Minibinder design against toxin HigB-2

The site on the bacterial toxin HigB-2 presents a mixed chemical problem. Nonpolar side chains from strands and helices lie beside arginines and glutamates, so a binder has to cover a greasy surface while accommodating the charges around it. All structures and binding outcomes here come from computation, with no experiment behind them.

Target sequence: MRFVETPIFTKEVRDLLADDEYRSLQLALLLRPEQGAVIPGSGGLRKLRWGVGGRGKRGGLRVIYYWAAEEEIFYMLFVYPKNVQEDLTPAQLRVLGRLVREEFK

Starting binder, 86 residues: MRYEYEFELVAGDGELLRMAAIVRAEDDEEGRRKVREVARRLARIFSEELGEEVRPRFRIRRVSEDPDYPKSPELYAVLSWLAEER

Predicted complex (target, then binder):
């Protein structure tokens, strides 16, 4: 199994997680690749809610990824803090889902 | 070598949709040609899915060299747009 990051994800995860915290996220995905819920209309993208360490805070991240099961590759697309979030609009999902379905067929 | 470029689409109301594309090219001239093609394809896709005219705006700026990205420039561009919107 491999992890392929977008440059967007690489920059964001560096800002949001320490190296050991990111490795823990990767291990969780290796154990349960499909634990993130499929985003309806996205062509198969998954959103994972990830708690940041055992620090007693309720801060967390949302990780958007695609699990290419046949290739055994995680495509890590982008990540953002829980407090900075809006659901994608139907229009955004139509555009994104079309491209995701074309890319991961 | 891969290059990253910023560019824009223009929605029917004049709103600018800011994006980036990563293309494989031998030089800047080829890279800019490829980004124009990406912008045209995305403008068509956005027009179809949004139900309004969306046009490319050919103000293309190179922003980095040799990013590690193995997938299509169109998908990356949409992801970059969504990251900007959040």

Initially, the binder's first helix meets target A91, R94, V95 and R98. A binder loop spanning positions 69 to 72 reaches from target V4 and P7 to E103 and F104, and the second helix lies against target L77, F78, L96 and L99. Each step modifies the parent sequence, meaning the best design so far, and is compared with it. Substitutions are always in the binder.

Step 1. The Y69F form with K71L, written Y69->F + K71->L, is predicted to grip the target more tightly. In the loop, F69 keeps the tyrosine's contacts with target T6 and P7 and adds E5. L71 touches target Y75, E103 and F104, as the lysine did, while binder L75 loses contact with F104. Shedding a hydroxyl and a charge plausibly suits this partly aromatic surface, though the credit cannot be divided. Both substitutions enter the parent sequence.

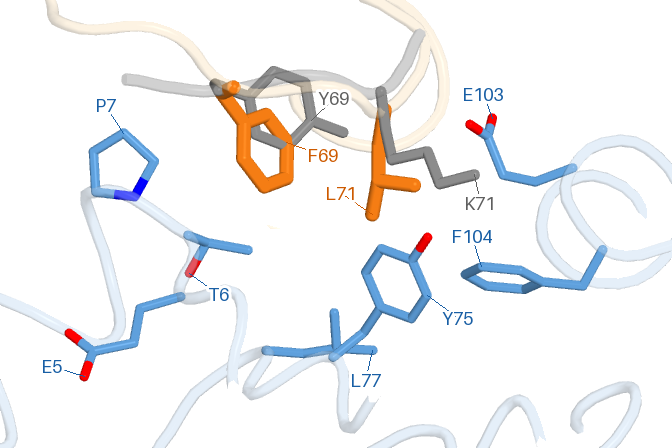
Y69->F + K71->L near target E5, T6, P7, Y75, E103 and F104, with old side chains gray, new ones orange and target residues blue. Throughout, dashed lines are the polar contacts of just the one model drawn; some don't hold up in repeat predictions, and the text doesn't count them.

Step 2. Following L82->I, the binder is expected to bind more tightly. This second-helix position retains target L88, Q92 and L96 and now reaches F78. Nearby, binder L79 gains target L96, binder A83 gains target I8, and binder E85 forms a hydrogen bond to target Q92. Moving the side chain's branch closer to the backbone seems to seat the helix better without altering its nonpolar character. I82 is carried forward.

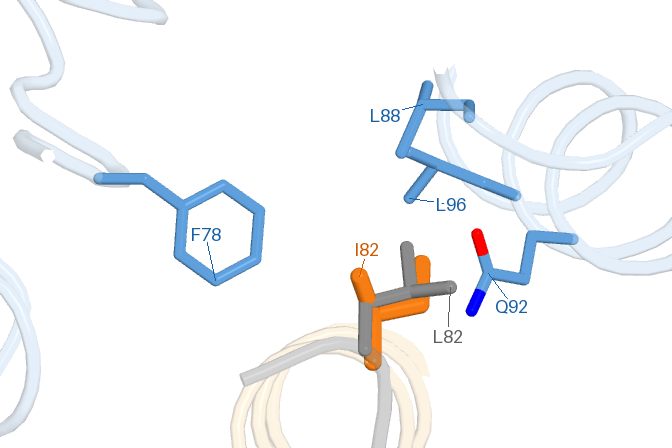
L82->I among target F78, L88, Q92 and L96.

Step 3. What I45->L + L75->Y + R86->Q does is sharply reduce predicted binding. The binder shifts on the target. Its Q86 has no lasting contact, whereas the arginine formed a salt bridge to target E12 and lay against F78 and Y80. Binder Y75 only grazes target E103, which the leucine packed against, although binder L45 keeps target R98 and adds E102. The lost charge pair may matter, as may the bulky, polar tyrosine, but neither is tested alone. The parent sequence stays.

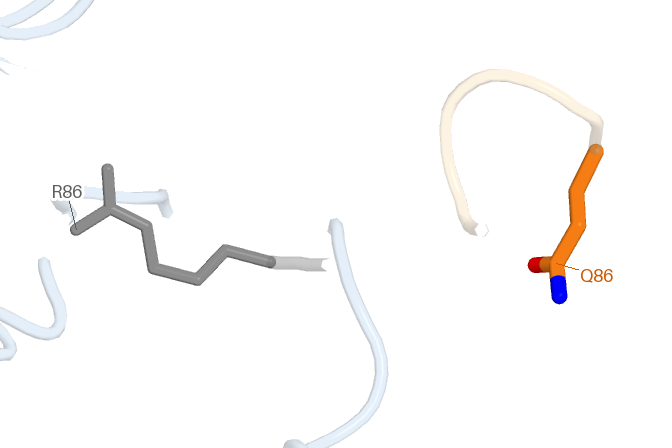
R86->Q with the old binder superimposed on the new pose and no target residue near enough to draw.

Step 4. E49->I + L79->I + W81->S, within the binding region, strongly disfavors binding in the model. In the first helix, I49 touches target A91, R94 and V95 but gives up the glutamate's salt bridge to R98 and hydrogen bond to R94. In the second, I79 loses target L96, and the small S81 leaves target Q92. Binder V78 and I82 also lose target L96. Removing a charge pair while loosening the nonpolar packing could explain the drop, and the set is discarded.

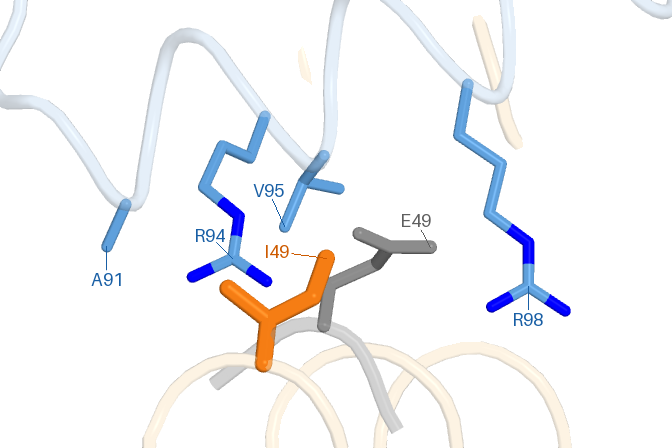
E49->I beside target A91, R94, V95 and R98.

Step 5. The V63->I form is predicted to hold the target about as tightly as the parent sequence. Position 63 lies in the binder's third strand, and neither residue makes steady contact with the target. The extra carbon apparently has nothing to add to the interface, and V63 remains.

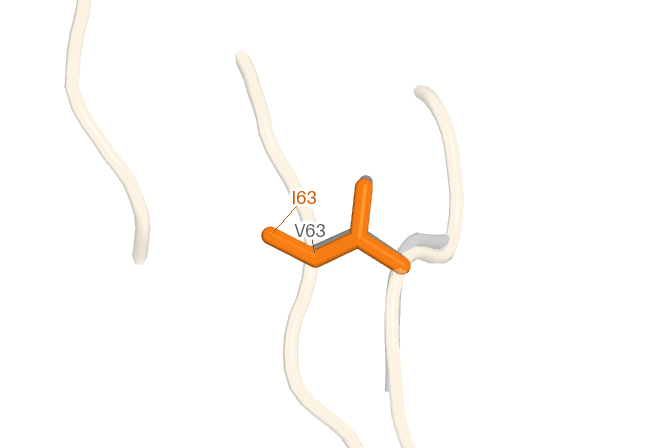
V63->I, with no target residue close enough to show.

Step 6. With V54->I, the binder is expected to bind much as before. This loop position has no persistent target contact with either side chain, which probably explains the indifference to a conservative change. The substitution is not adopted.

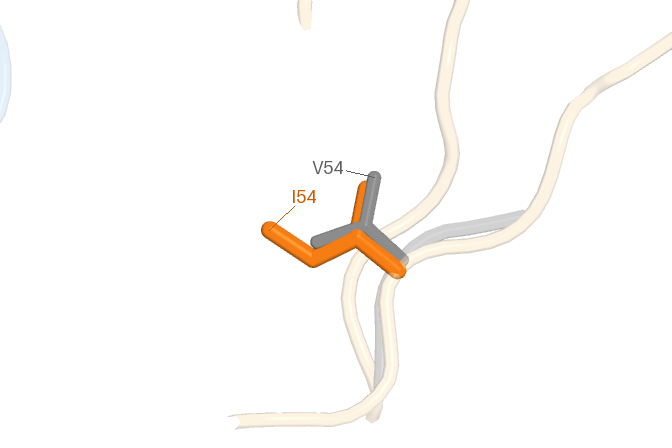
V54->I, with no target residue within drawing range.

Step 7. The effect of I22->S + I45->A + E48->L is a large fall in computed binding. S22, in the binder's second strand, gives up the isoleucine's contact with target P7. In the first helix, A45 and L48 only brush target R98, where isoleucine supplied packing and glutamate a salt bridge. Binder L79 also loses target L96. Arginine offers both a hydrocarbon stem and a charged tip, and neglecting both may contribute alongside the loss at P7. None of these changes is kept.

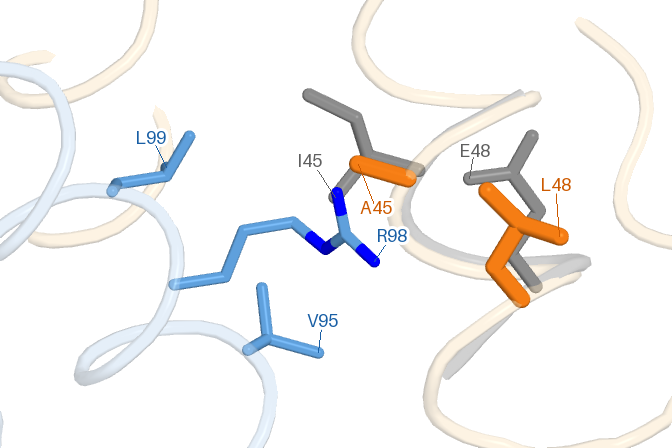
I45->A + E48->L near target V95, R98 and L99.

Step 8. L75->P, in the binder's second helix, weighs heavily against predicted binding. The leucine rests against target E103, but the proline variant cannot be placed reliably on the target, so its contacts are unknown. Proline lacks the backbone NH used in helical hydrogen bonding and may distort this part of the helix. The parent sequence keeps L75.

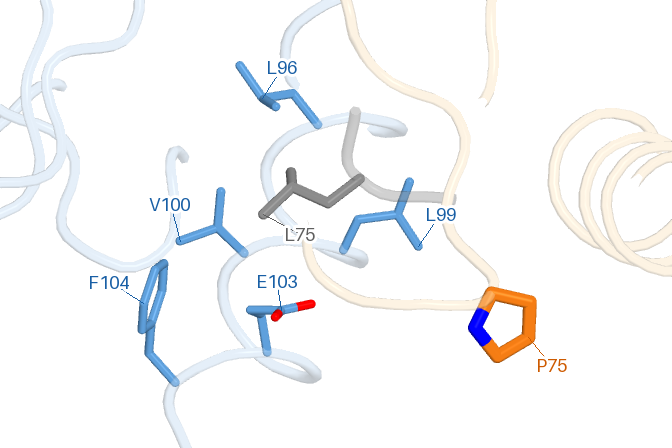
L75->P overlaid on the parent's pose, with target L96, L99, V100, E103 and F104.

Step 9. The I45->V form grips the target about equally well in the model. Valine still packs against target R98, as isoleucine does. A branched nonpolar side chain one carbon shorter thus seems sufficient, whereas the alanine of step 7 scarcely reached. With no clear gain, I45 stays.

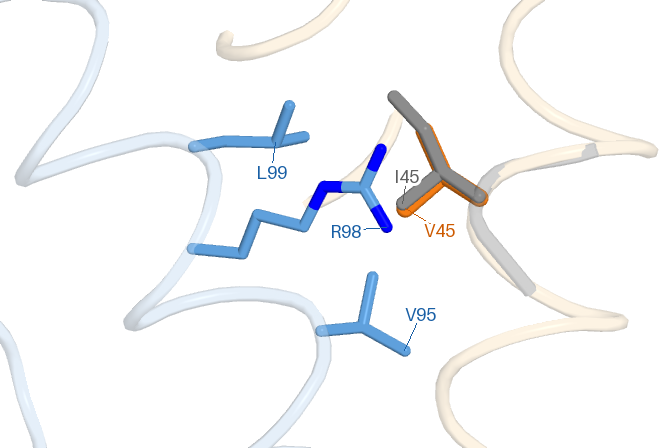
I45->V beside target V95, R98 and L99.

Step 10. Following L79->V, predicted binding is essentially unchanged. The shorter side chain keeps target L77 and F78 but no longer reaches L96. That contact appears dispensable on its own, which suggests that its loss by binder I79 is not enough to explain step 4. L79 is retained.

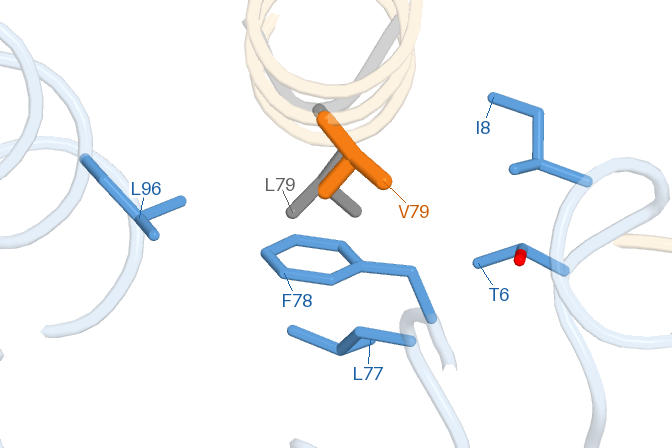
L79->V near target T6, I8, L77, F78 and L96.

Step 11. What D68->E + P70->T + L71->Q does is reduce predicted binding. In the binder's loop, E68 loses the aspartate's marginal contact with target E5, and T70 loses the proline's packing on target V4. Q71 keeps target Y75 and E103 but leaves F104, which binder L75 picks up. A more polar and possibly more flexible loop may cover these nonpolar groups less well. The parent sequence is unchanged.

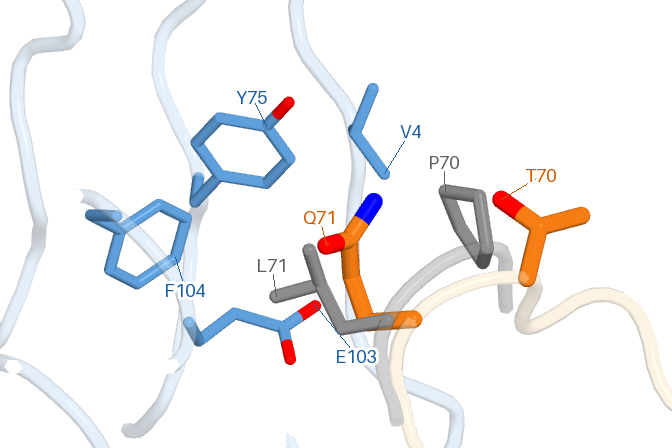
P70->T + L71->Q with target V4, Y75, E103 and F104.

Step 12. L50->I, in the first helix, has a roughly neutral influence on modelled binding. Isoleucine maintains contact with target A91 and lets go of V95. Binder F46, E49 and V78 still cover target V95, which may be why the loss costs little. L50 stays in place.

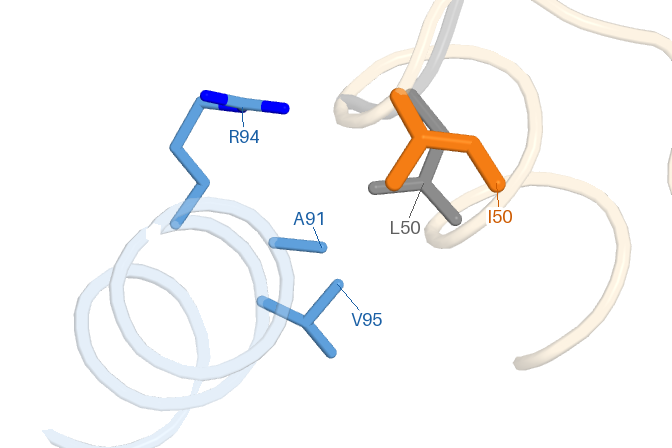
L50->I next to target A91, R94 and V95.

Step 13. The F46->D + E48->M + L50->Y form is predicted to grip the target far less tightly. D46 hardly reaches target V95, against which the phenylalanine packed. M48 cannot replace the salt bridge to target R98, and Y50 holds neither target A91 nor V95. Binder I45 gains target V95, but binder E49 loses packing on R98, and binder L79 and I82 lose target L96. The first helix seems to forfeit both its nonpolar fit and part of its charge pairing. The set is dropped.

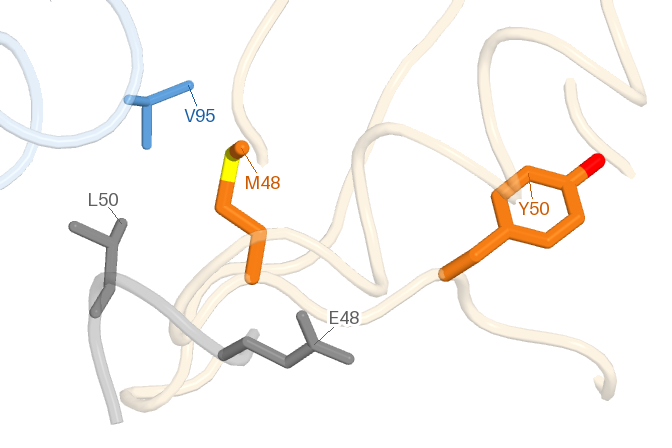
E48->M + L50->Y near target V95, with the old binder superimposed on the new pose.

Step 14. Following L42->K, the binder is expected to bind much more weakly. No dependable bound arrangement emerges. The original first-helix leucine only grazes target L99, so direct contacts do not explain so large an effect. Lysine might put a charge into a nonpolar environment or disturb the binder's own packing. L42 is retained.

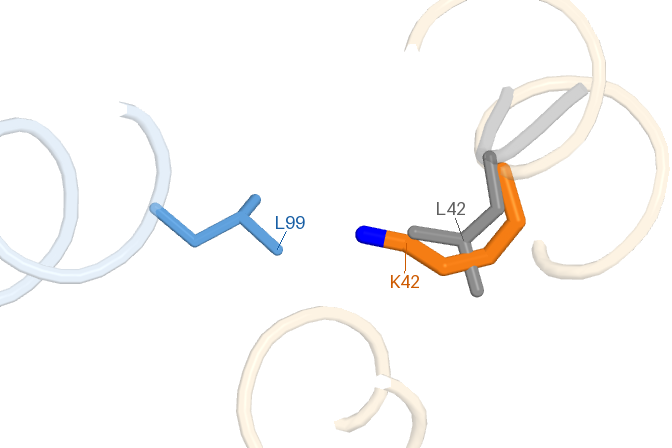
L42->K near target L99.

Step 15. What F69->Y + L71->F does is greatly lower computed binding. Binder F71 keeps target Y75 and F104, gains T6 and L77, and loses E103. Binder Y69 makes none of the phenylalanine's contacts with target E5, T6 and P7. Since tyrosine did touch T6 and P7 in the starting design, the larger ring at 71 may be displacing it, though the two effects are not separated. Neither substitution is kept.

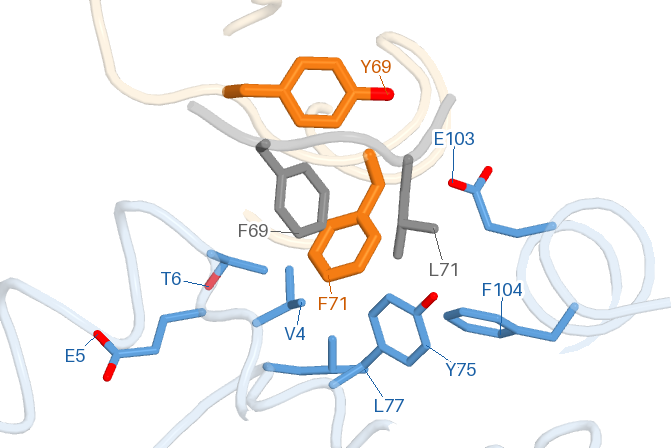
F69->Y + L71->F among target V4, E5, T6, Y75, L77, E103 and F104.

Step 16. D13->N + P67->V + L75->F favors binding to the target in the model. In the binder's loops, position 13 still has no steady target contact and position 67 still just skims target P7. Where L75 touched only target E103, F75 also reaches L77, L99, V100 and F104. Binder I45 gains target L99, and binder W81 gains target V95. The ring filling a nonpolar hollow is the likeliest explanation, although it is not isolated. Tyrosine made no such contacts in step 3, perhaps because of its hydroxyl or the accompanying changes. All three substitutions join the parent sequence.

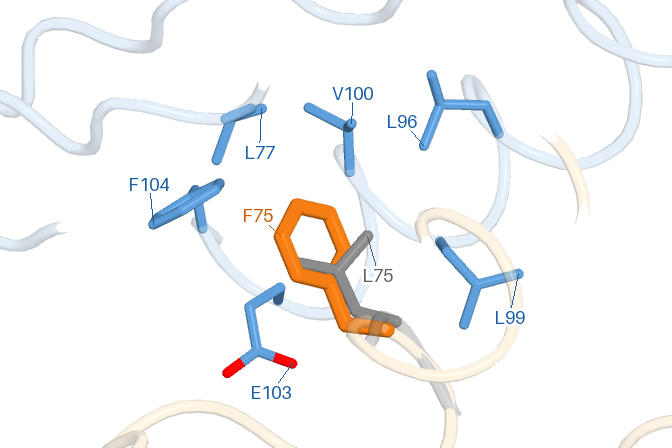
L75->F among target L77, L96, L99, V100, E103 and F104.

Step 17. The I82->N form has a far weaker predicted grip on the target. Isoleucine sits against target F78, L88, Q92 and L96, while the asparagine variant yields no trustworthy placement. An amide in this mostly nonpolar patch would probably lose water without finding enough hydrogen-bonding partners. I82 remains.

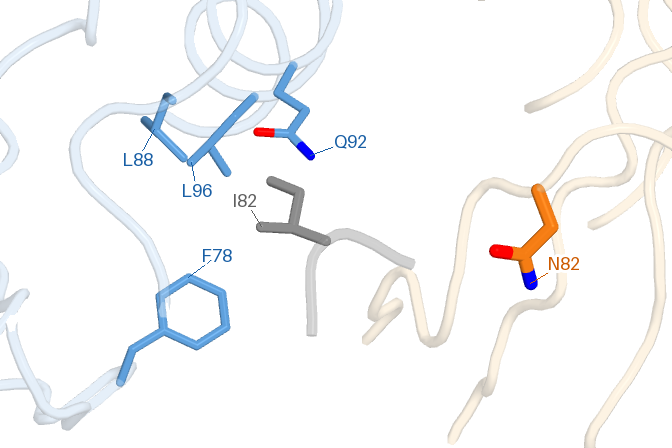
I82->N overlaid on the parent's pose, with target F78, L88, Q92 and L96.

Step 18. Following V67->H + V78->Y, the binder is expected to bind much less tightly. H67, like valine, barely meets target P7. In the second helix, Y78 keeps target V95, L96 and L99 and adds a hydrogen bond to the backbone of target Q92. Other gains include a salt bridge from binder E49 to target R94, while binder I45, L50 and F69 lose target L99, V95 and E5, respectively. The contacts do not clearly account for the drop, though the large ring may crowd a space suited to valine. The pair is not adopted.

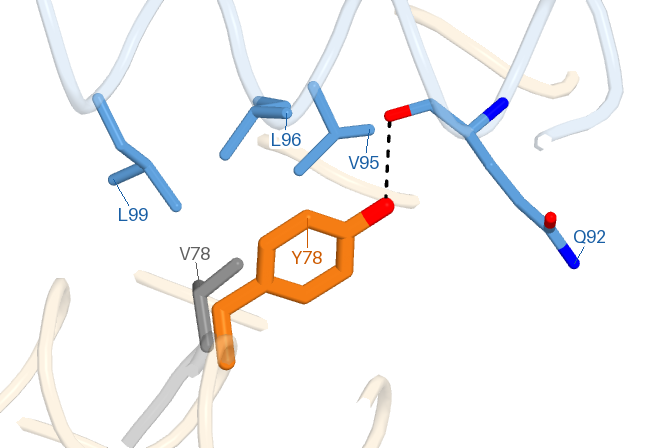
V78->Y against target Q92, V95, L96 and L99.

The best design overall comes from step 16 and carries D13->N + P67->V + Y69->F + K71->L + L75->F + L82->I. Its predicted binding is far better than that of the starting binder, and its interface is modelled with confidence.

Final binder: MRYEYEFELVAGNGELLRMAAIVRAEDDEEGRRKVREVARRLARIFSEELGEEVRPRFRIRRVSEDVDFPLSPEFYAVLSWIAEER

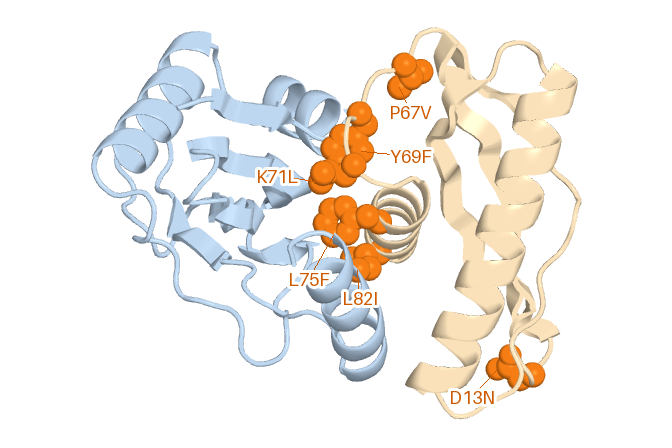
The whole final complex, with the target pale blue, the binder pale orange and side chains that differ from the start shown as orange spheres.

The predictions favor a nonpolar face on the binder's second helix, with F75 against target L77, L99, V100 and F104, a compact V78 against target V95, L96 and L99, and I82 against target F78, L88 and L96. In the loop, they favor F69, P70 and L71, covering target V4 to P7, Y75 and F104. In the first helix, they favor nonpolar L42 and F46, with some latitude among aliphatic side chains: valine serves at 45 and isoleucine at 50, as does valine at 79 in the second helix.

Around that core, the favored design pairs binder E48 and E49 with target R98, and binder R86 with target E12, although these pairs are only ever removed alongside other changes. The clearest things to avoid, by prediction, are lysine at binder position 42, proline at 75 and asparagine at 82. Large rings at 50, 71 and 78 are also suspect, on evidence from combined substitutions.